# Fitting a Helical Minibinder to NusA

How do you grip a protein surface where oily side chains lie right beside charged ones? Covering the oily parts releases water, which is favorable, but covering a charge is costly unless it finds a partner. That is the problem posed by our target, the probable transcription termination protein NusA from Thermoplasmata, of which we may be looking at a single domain.

Here is the target: MGEITLSNEEMQKIRIASDVTKVDVVDCVETEDKIIFVLKKGFIIFALGRNARNVDTLRKFFKKNVRFVELDDDEEKFIVNLFKPFKIESITIEKVGKRNVAKVEVNSRDKSKVIGKNGRNINAIRELAKRHSSVDDVQIL

And here is our starting minibinder, 82 residues long: NNSKIAELHRRTQETEARVMKIKAQGGDKKKLRKEKRELFSILEQLMASPNLTPAIKKAVDDIIKQVEDLILDVLELINEGN

The predicted pose of the binder on its target:
Amino acid sequence: MGEITLSNEEMQKIRIASDVTKVDVVDCVETEDKIIFVLKKGFIIFALGRNARNVDTLRKFFKKNVRFVELDDDEEKFIVNLFKPFKIESITIEKVGKRNVAKVEVNSRDKSKVIGKNGRNINAIRELAKRHSSVDDVQIL
Amino acid sequence: NNSKIAELHRRTQETEARVMKIKAQGGDKKKLRKEKRELFSILEQLMASPNLTPAIKKAVDDIIKQVEDLILDVLELINEGN
Repeated sequence: MGEITLSNEEMQKIRIASDVTKVDVVDCVETEDKIIFVLKKGFIIFALGRNARNVDTLRKFFKKNVRFVELDDDEEKFIVNLFKPFKIESITIEKVGKRNVAKVEVNSRDKSKVIGKNGRNINAIRELAKRHSSVDDVQIL
Repeated sequence: NNSKIAELHRRTQETEARVMKIKAQGGDKKKLRKEKRELFSILEQLMASPNLTPAIKKAVDDIIKQVEDLILDVLELINEGN
């Protein structure tokens, strides 16, 4: 839906992750405490490697935690994937004017972690949602 | 085959409960790594299971998804230094 423009740094991270995992890494984005690598549906197990050895390799190389997220053709399921490890209590995608907005309810205890310092985590979720779905915005209820 | 799948599902639920308890008690990384090994063992057995009917295949795929999610959660706990 939206056009993907990758920085040289993002492209390099994607290439390194693809080389280490031997799977096609489609995108990445950085939150306050980790790098999220986006994978085609069904490839998390292969990207992890045996006993998650590939995660250890990538963490050592980037000196930062990493997380894998799967694409999904079902946009609600993709948004659920972006919110992991946080449990979503409800999600609806609604058209508000000309924009598609995912309205997401999470446990109140998780709300500040979902948003992240200065909104960095929710902004990363929004960016990936815009890049890989028809969702233009994600709102936490 | 069906009893094996039910056993793997039960082991997944038991592992999830143990992970929640470990997290509540301060996230002991040695205990979390033990649970990680259990989750990979469950995953390998699920992936090796024959899928005889659409209903059985769906059940196996649903459990695999639960195990994947739990592995990702456990890895995050191990790696965050909590």

All structures and binding effects here come from computation rather than measurement, so they may be mistaken.

The binder presents its second and third helices to the target. Each candidate carries one substitution and is compared with the incumbent, the best design so far.

## Around the target's I44 and I45

Let's begin with L72V, on the binder's third helix. Provided this substitution is present, the binder's hold is predicted to loosen. Leucine rests against the target's I44 and L48; valine keeps I44 and meets the target's K84, but loses L48. Binder L75 picks up L48, and binder E76 meets the target's R67, yet these apparently cannot make up for the shorter reach. We keep leucine.

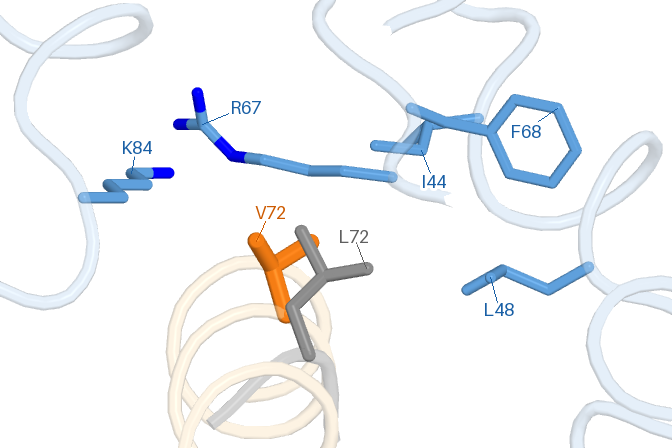
L72V near target I44, L48 and K84, with the old side chain in gray, the new one in orange and target residues in blue. Only one of the repeated predictions is pictured each time, with dashes for its possible hydrogen bonds; the text goes by what most predictions agree on, which may be fewer bonds.

Now M47V, on the second helix. Its predicted effect on the target: probably a wash. Methionine lies against the target's I45, which valine only grazes. Elsewhere, binder I71 and L75 gain contact with target L48 and V55, respectively, while binder E68 leaves I45. The gains and losses may cancel, and the incumbent stays.

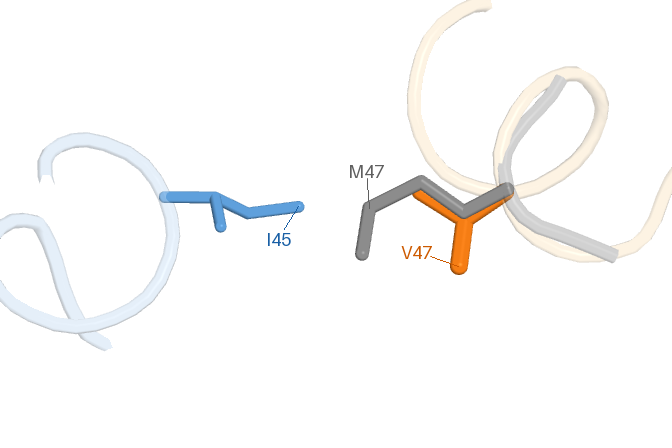
M47V beside the target's I45.

One turn back along that helix, L43F weakens predicted binding. Leucine and phenylalanine both touch the target's I45. Other binder residues even gain some packing, although binder K65 loses its salt bridge to target E70. The ring may be an awkward fit, but the contacts offer no clear explanation. Leucine remains.

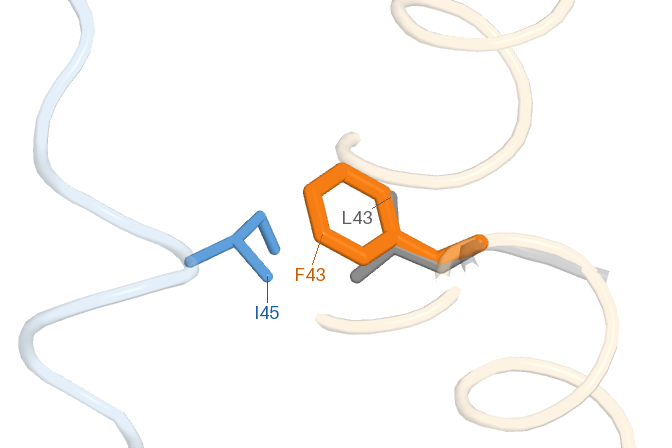
L43F with the target's I45.

## The second helix and the target's I45 to A52 stretch

The E44W variant is expected to lose affinity for the target. The binder's glutamate forms a salt bridge with R50, in a target loop, whereas tryptophan finds no lasting partner. We seem to have traded a useful charge pair for bulk with nowhere to settle, so glutamate stays.

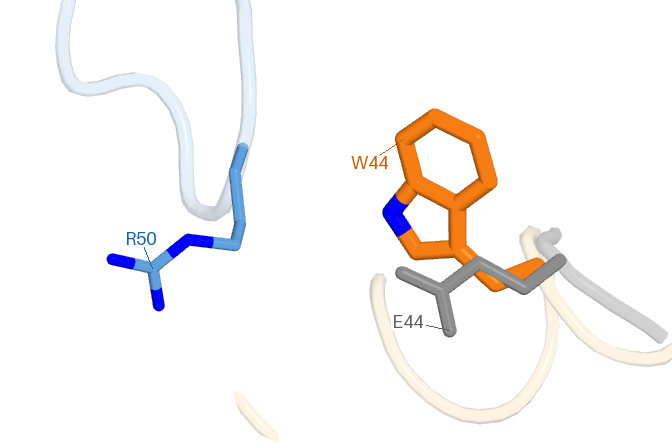
E44W and the target's R50.

What about K36N? One would expect this variant to bind far more weakly than the incumbent. Lysine donates a hydrogen bond to the backbone of the target's N51. With asparagine, the binder cannot be placed reliably, so we have no new contacts to inspect. Asparagine can donate hydrogen bonds too, but it is plausibly too short to make this one. We retain lysine.

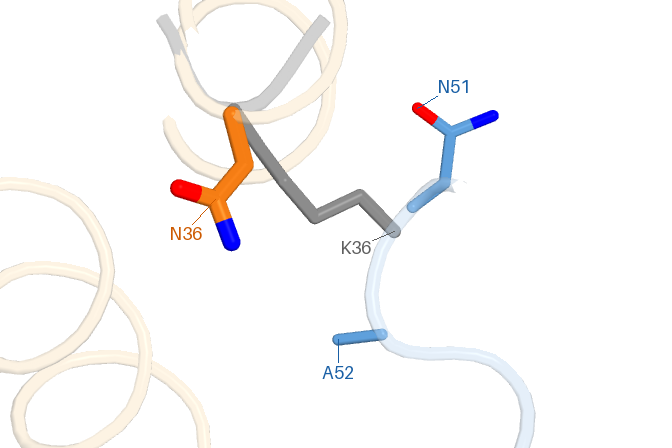
K36N beside target N51 and A52.

Our next entry is M47E. Predicted verdict: a severely impaired binder. Where methionine leans on the target's I45, glutamate leaves us without a trustworthy model of the complex. Since valine is tolerated here, the likely trouble is charge: a carboxylate pressed against isoleucine gives up water and gets little back. Methionine stays.

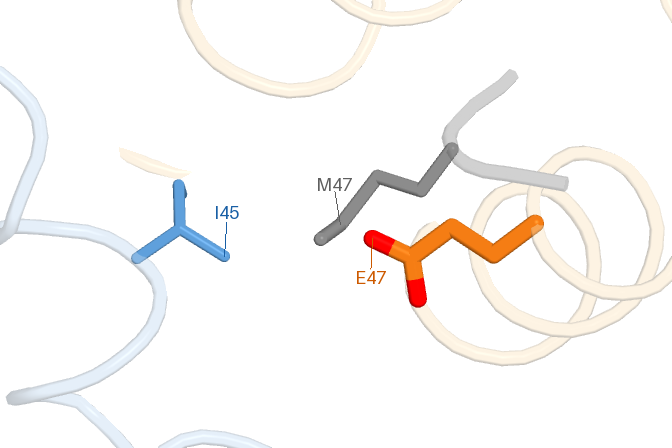
M47E next to the target's I45.

## Near the target's E70 and K84

Over on the third helix, take K65E. With this substitution in place, the computed hold on the target tightens greatly. The binder's lysine has a salt bridge to target E70, but also sits near the positive charge of target K84. Glutamate has no persistent partner in this model, so relief of that repulsion is a reasonable inference.

Changes elsewhere may help: binder M47 meets target F46, binder L72 meets target K84, and binder E80 pairs with target K113. This candidate becomes the incumbent.

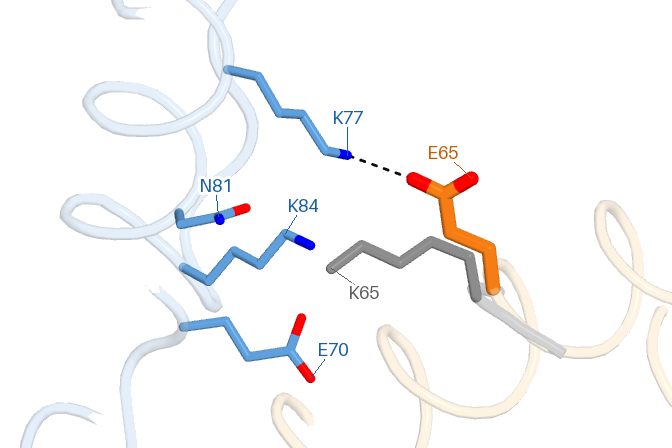
K65E among target E70, K77, N81 and K84.

## The target loops at N51 and P85

Consider F40V, on the second helix. Its modelled effect: probably no net change. Phenylalanine spans the target's L48, N51 and A52, while valine touches only N51. But the binder also shifts. Its E65 now pairs with target K84, and its E68 touches target I44 and hydrogen-bonds to the backbone of I45. Other contacts go, including that of binder M47 with target F46. The rearrangement may compensate for the missing ring, but we carry phenylalanine forward.

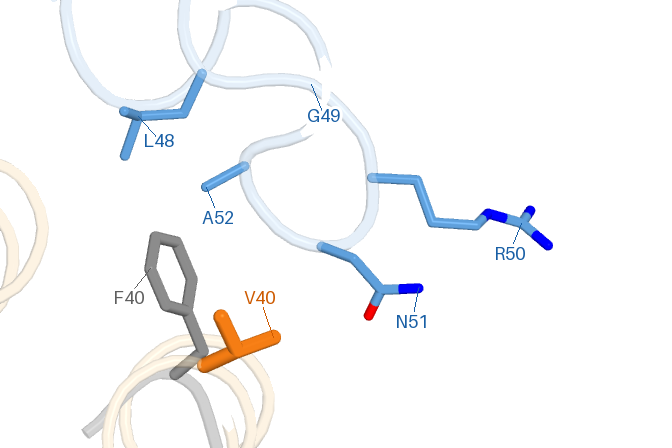
F40V against the target stretch from L48 to A52.

On the third helix, E76Y improves predicted binding. Glutamate touches the target's P85, and tyrosine covers both P85 and F86. Aromatic rings sit well against proline and phenylalanine, which probably explains the gain. It comes even though binder E80 loses its salt bridge to target K113 and approaches the like charge of target D33. Our incumbent now carries K65E and E76Y.

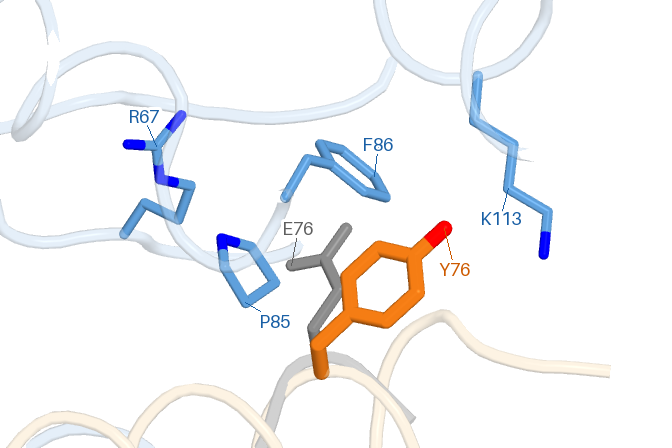
E76Y with target R67, P85, F86 and K113.

Back on the second helix, the F40H variant is predicted to lose a great deal of affinity. Phenylalanine covers target L48, N51 and A52; with histidine, no dependable binding arrangement emerges. Remember that valine is tolerated here, so a ring seems neither necessary nor sufficient. What phenylalanine and valine share is nonpolar character, and histidine's polar nitrogens may be costly to bury. The incumbent stands.

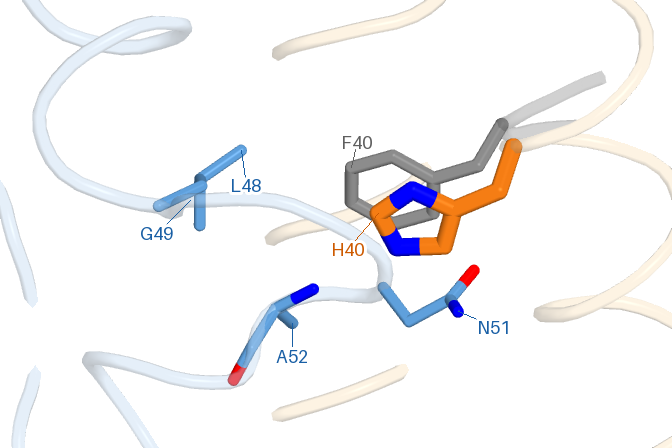
F40H near target L48, G49, N51 and A52.

## The target's R59 and its I45 patch

Take N79H, near the end of the third helix. We would expect this variant to bind about as tightly as the incumbent. Asparagine lies against the target's R59 and hydrogen-bonds to it, and histidine does both as well. One polar side chain appears to stand in for the other, and we keep asparagine.

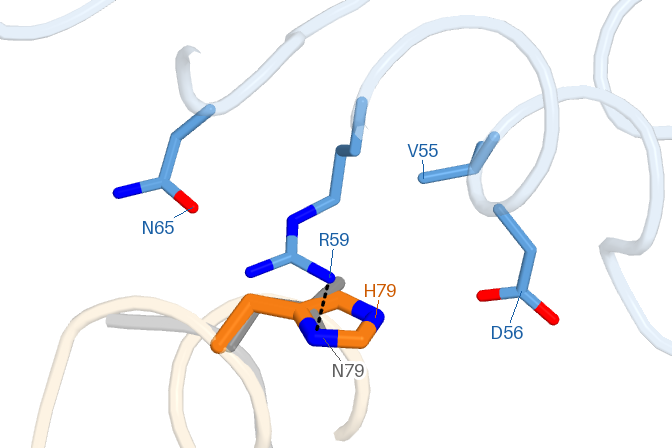
N79H among target V55, D56, R59 and N65.

The next entry is M47G, on the second helix. Computed verdict: an impaired binder. In this incumbent, methionine touches the target's I45 and F46. Glycine has no side chain to offer either, and a new contact between binder L75 and target L48 does not appear to compensate. Glycine also tends to destabilize helices. Together with valine and glutamate, this suggests that the position needs some nonpolar bulk, so methionine remains.

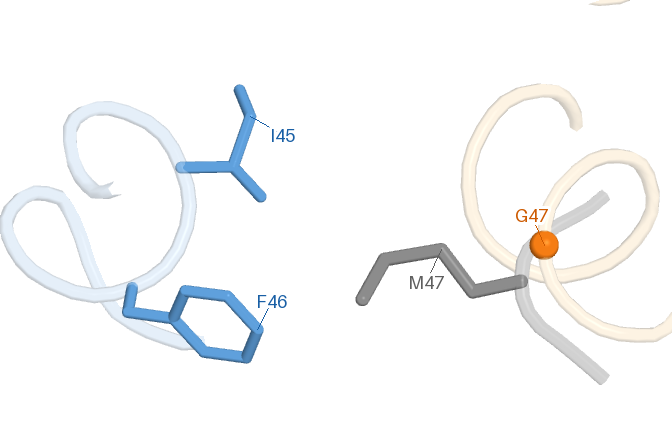
M47G beside target I45 and F46.

Now E68V, on the third helix. Provided valine is present, the predicted grip tightens. Both side chains touch the target's I45, so the partner is the same and the difference presumably lies in the chemistry. Valine offers isoleucine a hydrocarbon surface without bringing along a charge that prefers water. E68V joins K65E and E76Y in the incumbent.

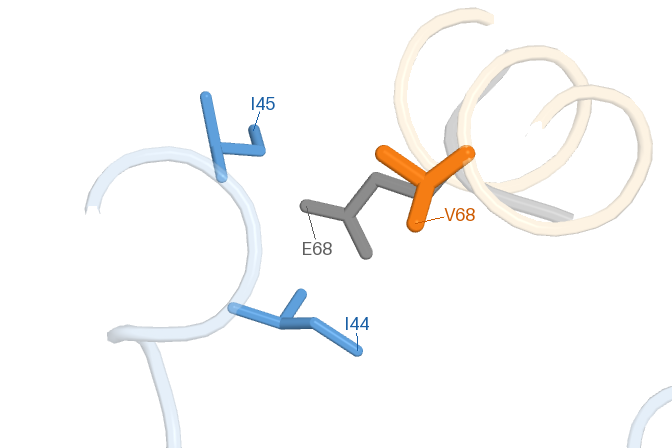
E68V with target I44 and I45.

At the same position, V68L: by prediction, a probable wash. Leucine keeps valine's contact with target I45 and also reaches target I44. Notice that the extra contact brings no clear benefit. Being nonpolar may matter more here than being longer, and valine stays.

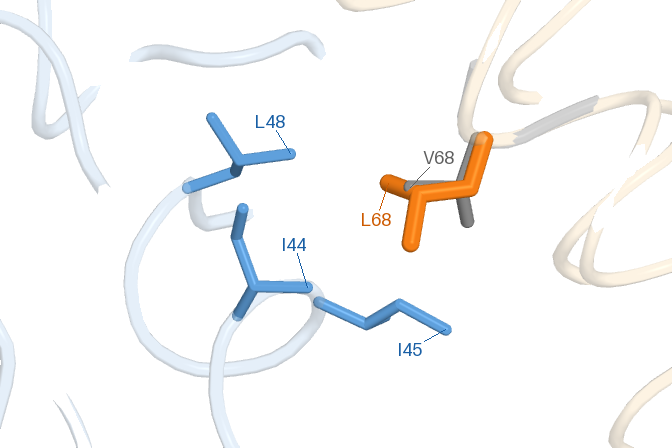
V68L near target I44, I45 and L48.

## The third helix and the target's A52 to R59 stretch

N79Y has essentially no effect on predicted binding. Tyrosine still rests against the target's R59, but the hydrogen bond moves from R59 to the target's D56. Exchanging one polar partner for another seems to be an even trade, so we stay with asparagine.

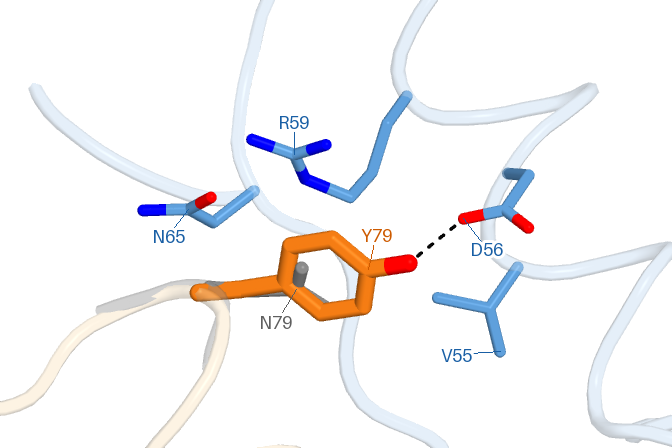
N79Y with target V55, D56, R59 and N65.

One turn earlier, the L75F variant is expected to lose affinity sharply. Leucine sits against the target's A52, and with phenylalanine the complex can no longer be modelled with confidence. Alanine is small, so a side chain touching it is already close to the target's backbone. There may simply be no room for a rigid ring, although we have no reliable structure to confirm that. Leucine is retained.

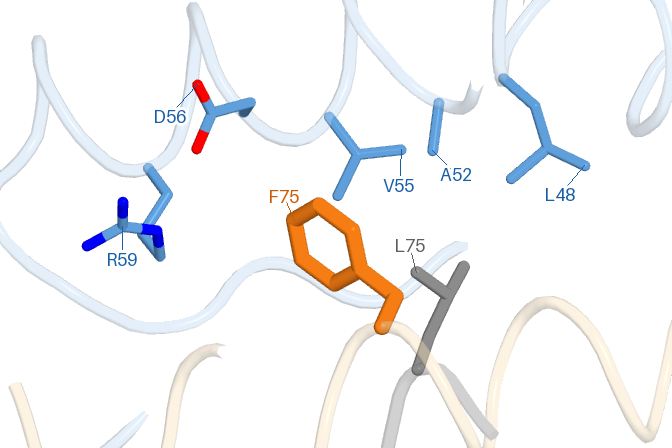
L75F among target L48, A52, V55, D56 and R59.

## The whole interface

Our best design carries K65E, E68V and E76Y, and it is predicted to bind far better than the start, with a confidently modelled interface.

Here is its sequence: NNSKIAELHRRTQETEARVMKIKAQGGDKKKLRKEKRELFSILEQLMASPNLTPAIKKAVDDIIEQVVDLILDVLYLINEGN

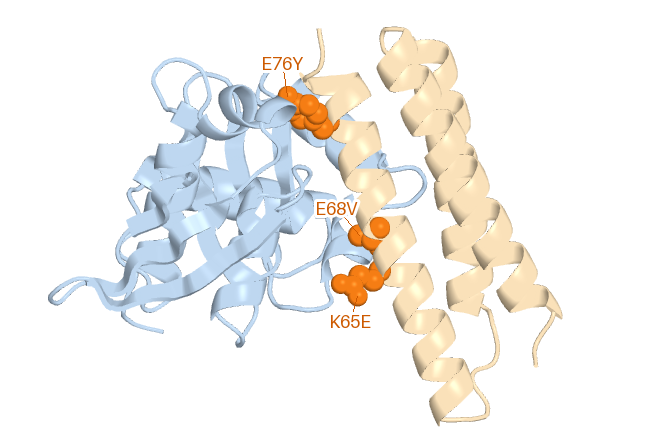
The whole final complex, with the target in pale blue, the binder in pale orange and side chains that differ from the start as orange spheres.

So what does this target want? The predictions favor a nonpolar center, with binder F40, L43, M47, V68, L72 and L75 covering the target's I44, I45, F46, L48 and A52. Binder positions 40, 47 and 68 each accept more than one nonpolar shape. Positions 43, 72 and 75 prefer leucine to the single alternative tried at each. Beside that center, a tyrosine at binder position 76 suits the target's P85 and F86.

Around the rim, the predictions favor binder K36 reaching the backbone of target N51, and binder E44 pairing with target R50. They prefer glutamate to lysine at binder position 65, which in the final model pairs with target K77 while binder D69 pairs with target K84. Binder position 79 accepts each of the hydrogen-bonding side chains tried.

As for what to avoid in the binder, they argue against phenylalanine at 43 or 75, shortening 36 or 72, tryptophan at 44 and glycine at 47. They also disfavor polar groups facing the target's oily patch, whether histidine at binder position 40 or glutamate at 47 or 68.